# Single substitutions in a nanobody designed against an archaeal TFIIB protein

The target was the transcription factor TFIIB cyclin-like domain-containing protein from Candidatus Bathyarchaeota archaeon.

Target sequence: MSELELSAECHKTAKKIIKIAEIRGLTSGRGPTGVCAAAIYAASILSEERRTQRAIAKTSQVTEVTVRNRFQELIENLDLGIKGRQSSN

Starting nanobody sequence: QVQLQESGGGLVQAGGSLRLSCAASGRTSSLDIMGWFRQAPGKEREFVATITLGDGITYYTDSVKGRFTISRDNAKNTVYLQMNSLKPDDTAVYYCAAAEPGRIRPRLESSYNYWGQGTQVTVSS

In silico complex, binder last:
Amino acid sequence: MSELELSAECHKTAKKIIKIAEIRGLTSGRGPTGVCAAAIYAASILSEERRTQRAIAKTSQVTEVTVRNRFQELIENLDLGIKGRQSSN
Amino acid sequence: QVQLQESGGGLVQAGGSLRLSCAASGRTSSLDIMGWFRQAPGKEREFVATITLGDGITYYTDSVKGRFTISRDNAKNTVYLQMNSLKPDDTAVYYCAAAEPGRIRPRLESSYNYWGQGTQVTVSS
Repeated sequence: MSELELSAECHKTAKKIIKIAEIRGLTSGRGPTGVCAAAIYAASILSEERRTQRAIAKTSQVTEVTVRNRFQELIENLDLGIKGRQSSN
Repeated sequence: QVQLQESGGGLVQAGGSLRLSCAASGRTSSLDIMGWFRQAPGKEREFVATITLGDGITYYTDSVKGRFTISRDNAKNTVYLQMNSLKPDDTAVYYCAAAEPGRIRPRLESSYNYWGQGTQVTVSS
């Protein structure tokens, strides 16, 4: 979080998303780091502090594919109010 | 080394529609976000709408929500602004803007590195 220089509000939002994902059973069978990275990405959108999936993946030491896949699972299963289509590249 | 070229501006009656285009050329694979700002006579340039190129996340200023739609065509390195239900207050020079990946505040003019020359939109009452 600090290497991305995201706000404290963004950190709080990411933690809320992680808790909701755990309650909804979306974290079962997933590595915790990948879910955390995806939640940070979702929070950055909601707080309007744009960071790329690549930057978040690098900071979290996961692949960009992991961030993308975990993020897609979050937005499909949680009502976050985020709409978008992932690029094929 | 990115260049932006706007098109589609013009004169339209209130209630009408226009579609703006912004074509990017040069090292366009380096871009993360593109969008539109506008400047009315005697006013500061203001945020209108932007879209992230990789994942299609959109941001709009409140006064255009429900009337303007930003979209992208990554194969053509082009973004569009469909402007419906136009009002005289929408009269402005519309500028295309783009930024590379980084710490971007999508609504903030200073986040954007590349700018077009602008296209005039005039909405008559």

However plausible they seem, all structures and binding effects described here were computed, not measured.

## 1. Threonine 52 to leucine

The first variant changed threonine 52 of the binder (numbered sequentially along the chain) to leucine. This CDR2 residue had rested against the target's Arg50. The variant was predicted to bind far worse than the starting design, which was retained. No reliable pose emerged, perhaps because leucine was too bulky for the space beside the arginine.

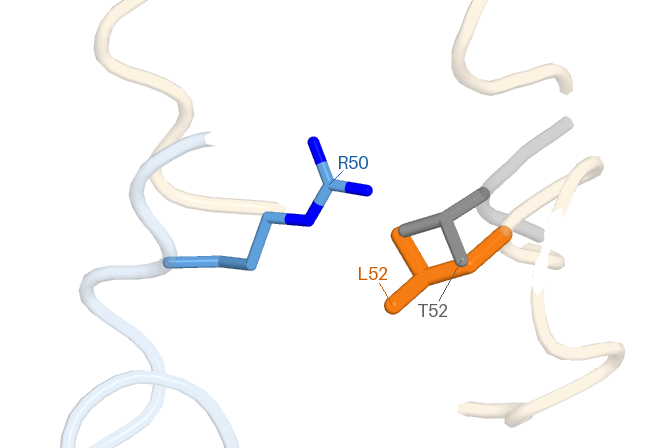
Threonine 52 to leucine beside target Arg50, with the old side chain in gray, the new one in orange and the target in blue. Throughout, dashed lines are the polar contacts of just the one model drawn; the text follows the consensus of the predictions, so the two can differ.

## 2. Glycine 102 to alanine

In CDR3, glycine 102, which only grazed the target's Arg50 and Arg51, was changed to alanine. By the model, this variant was far less likely to bind, and it was dropped. It could not be placed confidently on the target. Such faint contacts did not explain the loss, although the loop may have needed a backbone conformation that glycine adopts most easily.

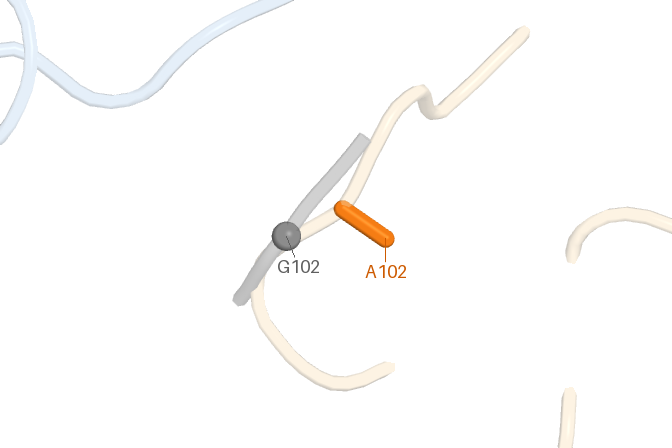
Glycine 102 to alanine, with no target residue near enough to be drawn.

## 3. Aspartate 55 to serine

Aspartate 55 in CDR2 was replaced by serine. It had held three target residues, through a hydrogen bond to Tyr41, a salt bridge with Arg50 and a backbone hydrogen bond with Arg85. The substitution was expected to hurt greatly and was not kept. The resulting pose was uncertain. Serine, short and neutral, could not form the salt bridge and may have fallen short of Tyr41.

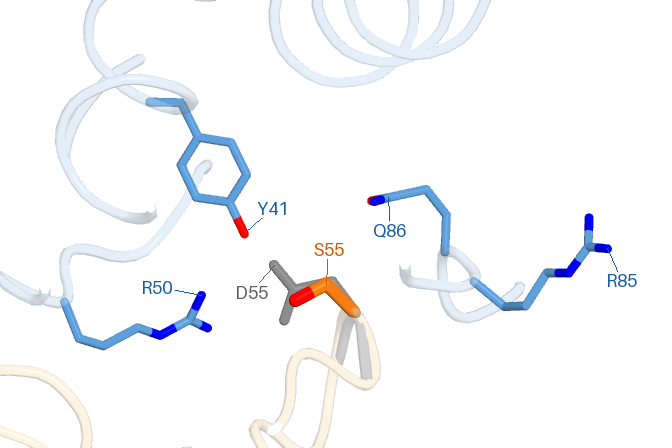
Aspartate 55 to serine, superimposed on the earlier pose, with target Tyr41, Arg50, Arg85 and Gln86.

## 4. Threonine 52 to aspartate

The binder's threonine 52, in contact with target Arg50, was next changed to aspartate. By the score, the variant was far inferior to the starting design and was discarded. No convincing complex formed, although a carboxylate beside an arginine might seem attractive. The site may have depended on threonine's compact, branched shape more than on charge.

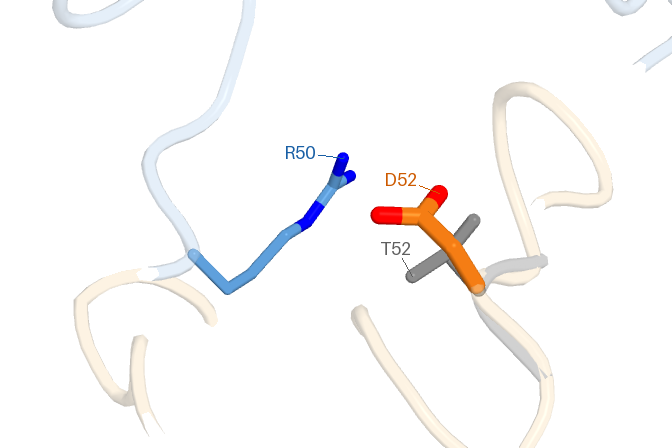
Threonine 52 to aspartate, superimposed on the earlier pose, with target Arg50.

## 5. Isoleucine 104 to serine

Isoleucine 104 in CDR3 lay against the target's Arg50 and shared a backbone hydrogen bond with it. Changing it to serine was predicted to diminish binding sharply, so the starting design stood. The model found no dependable pose. Serine has the same backbone groups, which suggested that the hydrophobic side chain had helped hold the loop against the arginine.

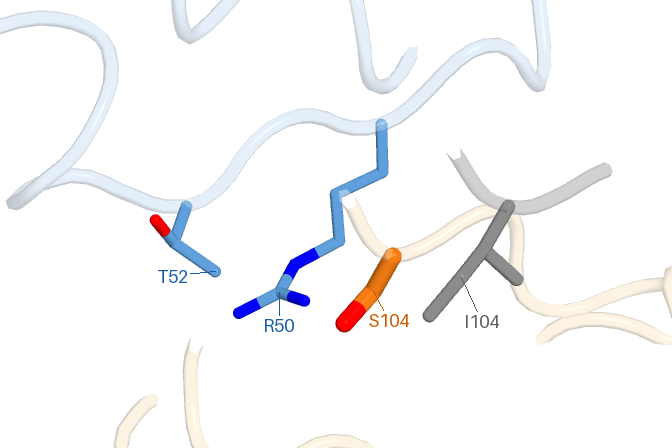
Isoleucine 104 to serine, with target Arg50 and Thr52.

## 6. Arginine 103 to phenylalanine

Arginine 103 in CDR3 was changed to phenylalanine. It had touched the target's Glu5 and Arg51, forming a salt bridge with the former while bringing a like charge close to the latter. This variant was predicted to bind better and became the best design so far. Phe103 still leaned on both residues and also reached target Leu4. Relieving the repulsion while preserving the packing probably outweighed the lost salt bridge.

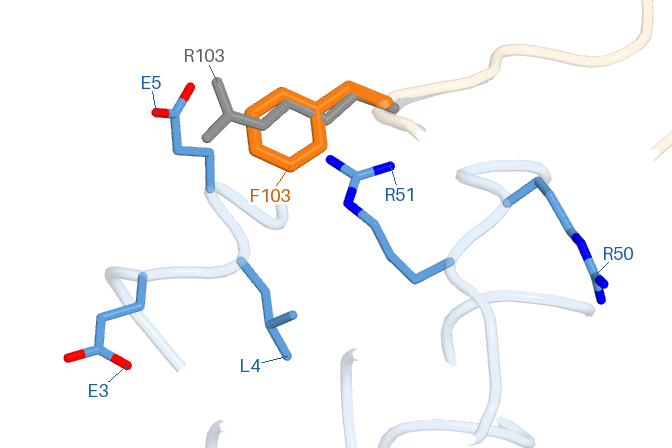
Arginine 103 to phenylalanine, with target Glu3, Leu4, Glu5, Arg50 and Arg51.

## 7. Glycine 54 to glutamate

Glycine 54 in CDR2 was replaced by glutamate. Its backbone had bonded to that of target Ser87 in the starting design, but it made no consistent contact once Phe103 was present. The substitution was expected to help and was carried forward with Phe103. Glu54 formed the backbone hydrogen bond with Ser87, despite lying near the like charge of target Glu64. A residue less flexible than glycine may have steadied the loop, with no evident role for the charge itself.

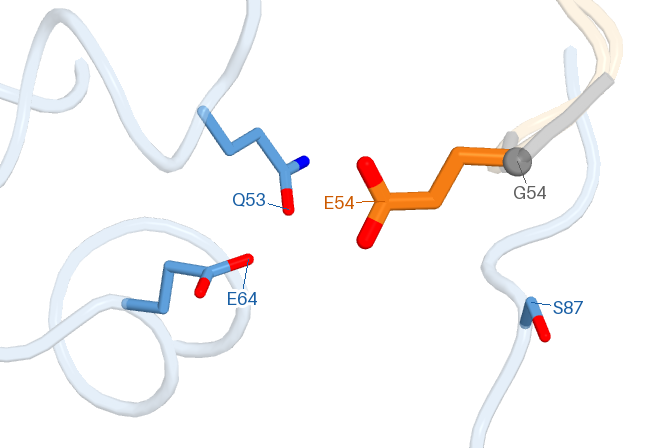
Glycine 54 to glutamate, with target Gln53, Glu64 and Ser87.

## 8. Aspartate 32 to glutamine

In CDR1, aspartate 32 formed a salt bridge with the target's Arg50 and touched the target's Thr52. With glutamine in its place, the nanobody was far less likely to bind, by the model, than the best design so far, and aspartate was kept. The variant had no trustworthy pose. A longer, neutral amide presumably could not replace the charge pairing with Arg50.

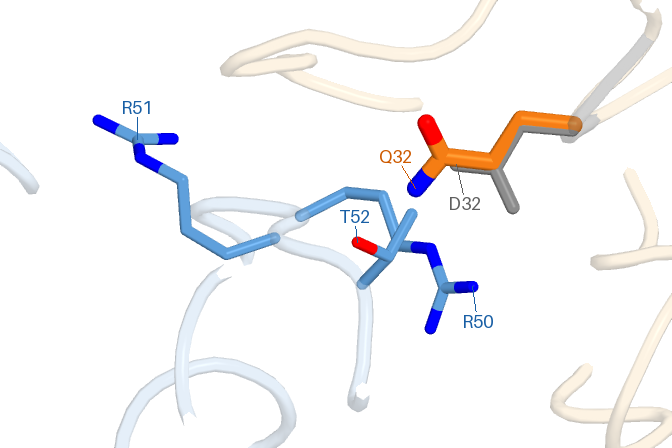
Aspartate 32 to glutamine, superimposed on the earlier pose, with target Arg50, Arg51 and Thr52.

## 9. Isoleucine 104 to tryptophan

The binder's isoleucine 104, with its packing and backbone bond to target Arg50, was changed to tryptophan. Far worse binding was predicted, and the variant was set aside. Its position on the target was unresolved. Together with the serine result, this suggested a need for a hydrophobic side chain of moderate size.

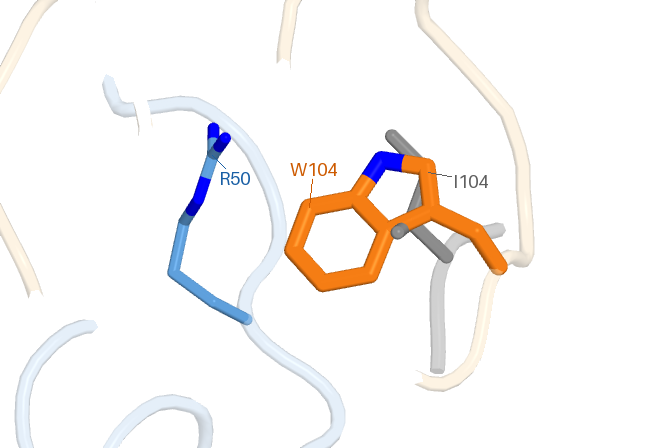
Isoleucine 104 to tryptophan, with target Arg50.

## 10. Proline 106 to methionine

Proline 106 in CDR3, which sat against the target's Glu48 and Arg50, was changed to methionine. The variant was inferior by the score and was not adopted. Met106 kept both contacts and added a backbone hydrogen bond with Glu48. Elsewhere, binder Asp32 and Ile33 gained packing against Arg50 and binder Tyr59 bonded to the backbone of target Ile45, while Phe103 lost touch with target Leu4. These contacts did not readily explain the decline, which may have reflected the loss of proline's rigidity.

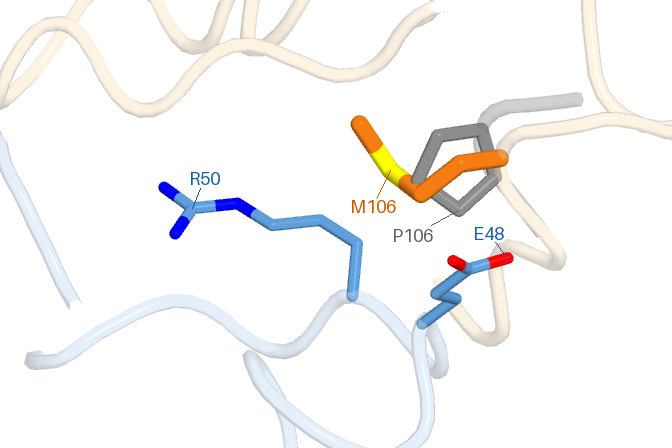
Proline 106 to methionine, with target Glu48 and Arg50.

## 11. Phenylalanine 103 to tyrosine

The binder's phenylalanine 103, lying against target Leu4, Glu5 and Arg51, was changed to tyrosine. The variant was predicted to bind about equally well, so phenylalanine stayed. Tyr103 kept the Glu5 and Arg51 contacts and exchanged Leu4 for a hydrogen bond to the backbone of target Glu3. Binder Asn74 also gained a hydrogen bond to target Ser87. The packing common to both rings probably mattered more than these differences.

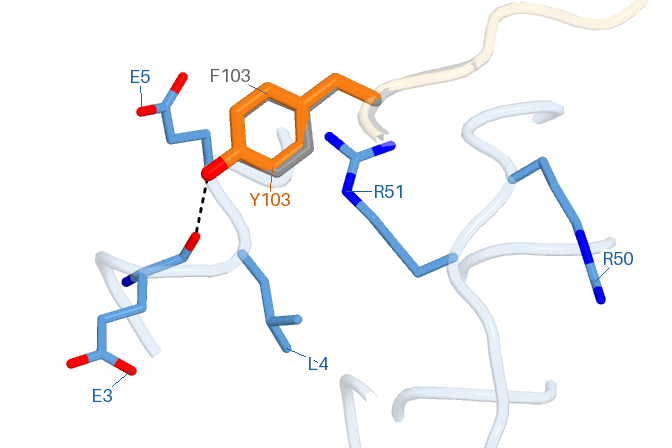
Phenylalanine 103 to tyrosine, with target Glu3, Leu4, Glu5, Arg50 and Arg51.

## 12. Threonine 52 to aspartate, with Glu54 and Phe103

The binder's threonine 52, still touching target Arg50, was again changed to aspartate, now alongside Glu54 and Phe103. The substitution was once more expected to hurt severely and was rejected. As before, no credible pose was found, suggesting a local mismatch that the accepted substitutions could not offset.

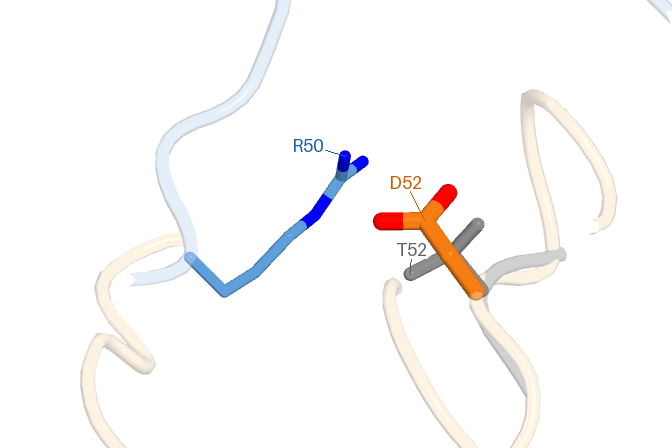
Threonine 52 to aspartate, overlaid on the earlier design's pose, with target Arg50.

## 13. Aspartate 55 to asparagine

The binder's aspartate 55, which engaged target Tyr41, Arg50 and Arg85, was changed to its neutral counterpart, asparagine. This was predicted to diminish binding and was not retained. Asn55 kept the hydrogen bond to Tyr41, and binder Glu54 gained one to the same residue. However, the salt bridge with Arg50, the backbone bond with Arg85 and the packing against Tyr41 disappeared. As with serine, the missing negative charge was the likely cause.

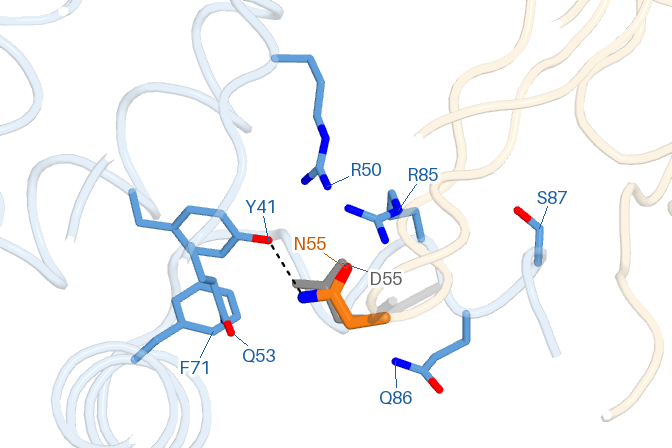
Aspartate 55 to asparagine, with target residues including Tyr41, Arg50 and Arg85.

## 14. Isoleucine 57 to asparagine

Isoleucine 57 in CDR2, which met Ile45 on a target helix, was replaced by asparagine. The variant scored as far inferior, leaving the best design so far unchanged. It could not be positioned with confidence. A polar amide would shed water here without an obvious bonding partner, and probably disrupted a hydrophobic contact.

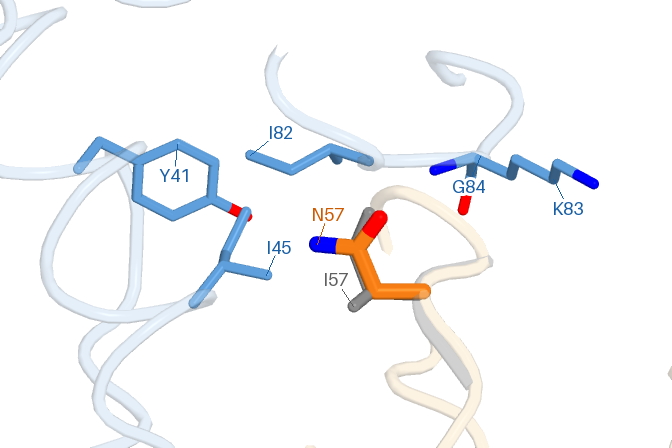
Isoleucine 57 to asparagine, superimposed on the earlier pose, with target Tyr41, Ile45, Ile82, Lys83 and Gly84.

## 15. Phenylalanine 103 to lysine

Lysine was substituted for the binder's phenylalanine 103, the neighbor of target Leu4, Glu5 and Arg51. By the model, the variant was about as likely to bind, and Phe103 remained. Lys103 lost Leu4 but lay along Glu5 and Arg51 and restored the salt bridge with Glu5. Unlike the original arginine, it did not put its charge close to Arg51, which may explain why a positive residue was tolerated.

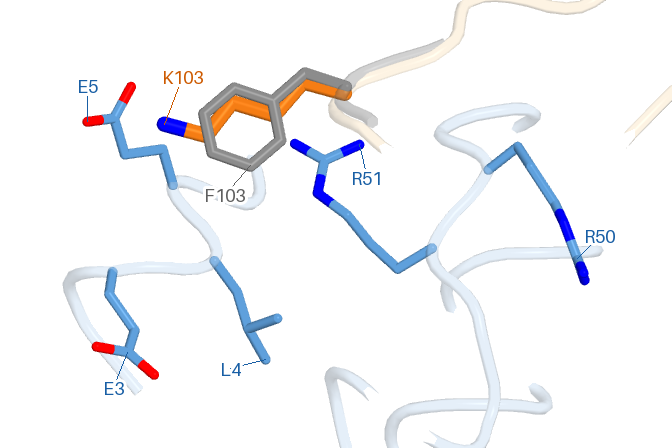
Phenylalanine 103 to lysine, with target Glu3, Leu4, Glu5, Arg50 and Arg51.

## 16. Proline 101 to threonine

Proline 101 in CDR3, which pressed against the target's Thr52, was changed to threonine. A large loss of binding was predicted, and proline was kept. Thr101 only brushed that target residue. The proline ring probably supplied both a contact surface and a constraint on the loop.

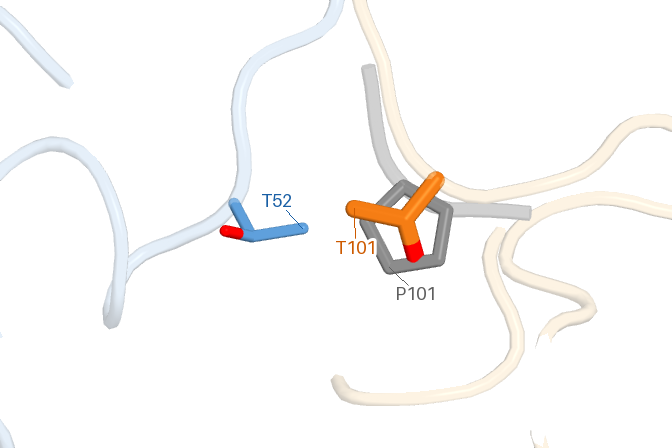
Proline 101 to threonine, with target Thr52.

## 17. Phenylalanine 103 to tryptophan

The binder's phenylalanine 103, in contact with target Leu4, Glu5 and Arg51, was enlarged to tryptophan. The variant was predicted to bind worse and was dropped. Trp103 still touched Glu5 and Arg51, but made a hydrogen bond to the backbone of Leu4 instead of packing against that residue. The larger ring may have fitted less well, though the contacts gave no clear reason.

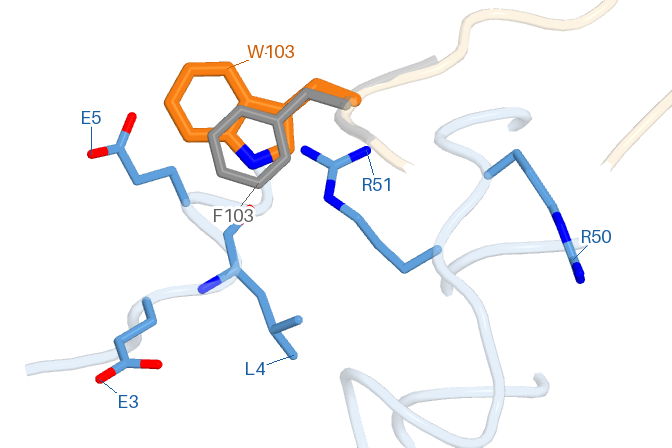
Phenylalanine 103 to tryptophan, with target Glu3, Leu4, Glu5, Arg50 and Arg51.

## 18. Phenylalanine 103 to alanine

The same phenylalanine, set against target Leu4, Glu5 and Arg51, was shortened to alanine. The substitution was expected to hurt greatly and was not kept. Ala103 made only glancing contact with target Arg50 and Arg51. A methyl group was apparently too short to provide the packing against Glu5 and Arg51 that all the longer side chains had shared.

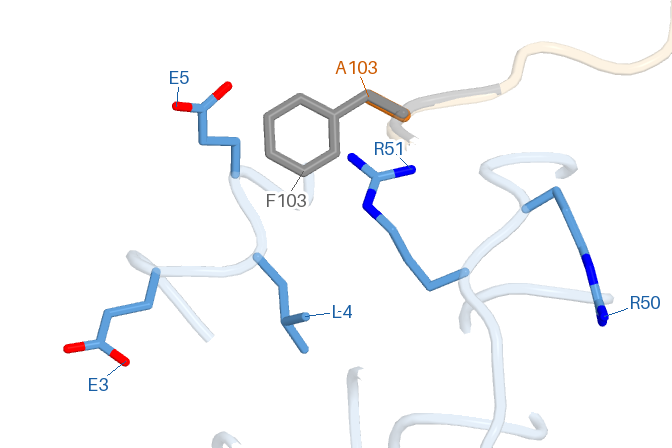
Phenylalanine 103 to alanine, with target Glu3, Leu4, Glu5, Arg50 and Arg51.

## The final design and the target's preferences

The best design overall combined arginine 103 to phenylalanine with glycine 54 to glutamate. It was predicted to bind far better than the starting design, and its interface was modelled with moderate confidence.

Final sequence: QVQLQESGGGLVQAGGSLRLSCAASGRTSSLDIMGWFRQAPGKEREFVATITLEDGITYYTDSVKGRFTISRDNAKNTVYLQMNSLKPDDTAVYYCAAAEPGFIRPRLESSYNYWGQGTQVTVSS

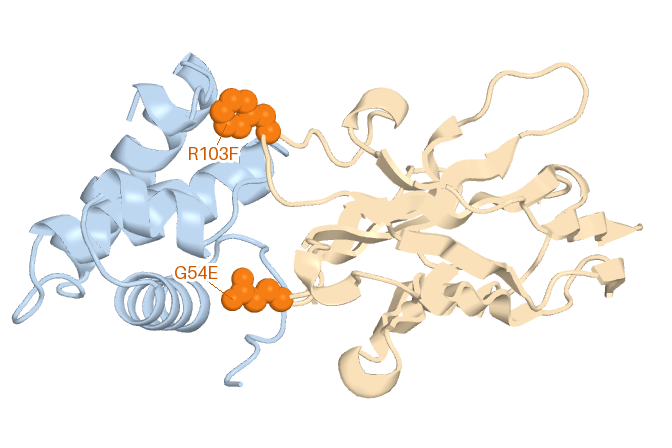
The final complex, with the target in pale blue, the binder in pale orange and the substituted Glu54 and Phe103 side chains as orange spheres.

The predictions favored a binder that surrounded the target's Arg50, with aspartates at 32 and 55 to pair with its charge and Thr52, Ile104 and Pro106 fitted closely around it. They also favored a hydrophobic Ile57 against target Ile45, Pro101 against target Thr52, and glycine at 102. Binder Tyr59, Arg105 and Arg107 against target Glu48 and Glu49, and framework Arg72 against the backbone of target Arg85, completed the interface but were never varied.

The gains came at binder positions 54 and 103. Glutamate was preferred to glycine at 54, possibly for a steadier backbone beside target Ser87. Position 103 appeared to need a side chain long enough to lie against target Glu5 and Arg51 without bringing a positive charge close to the latter. Phenylalanine, tyrosine and lysine served about equally, whereas arginine, tryptophan and especially alanine did worse.

The predictions argued against neutralizing either aspartate, placing small polar residues at 57 or 104, crowding Arg50 with leucine at 52 or tryptophan at 104, adding aspartate at 52, or replacing the prolines and Gly102 of CDR3. Extra hydrogen bonds did not by themselves ensure better predicted binding.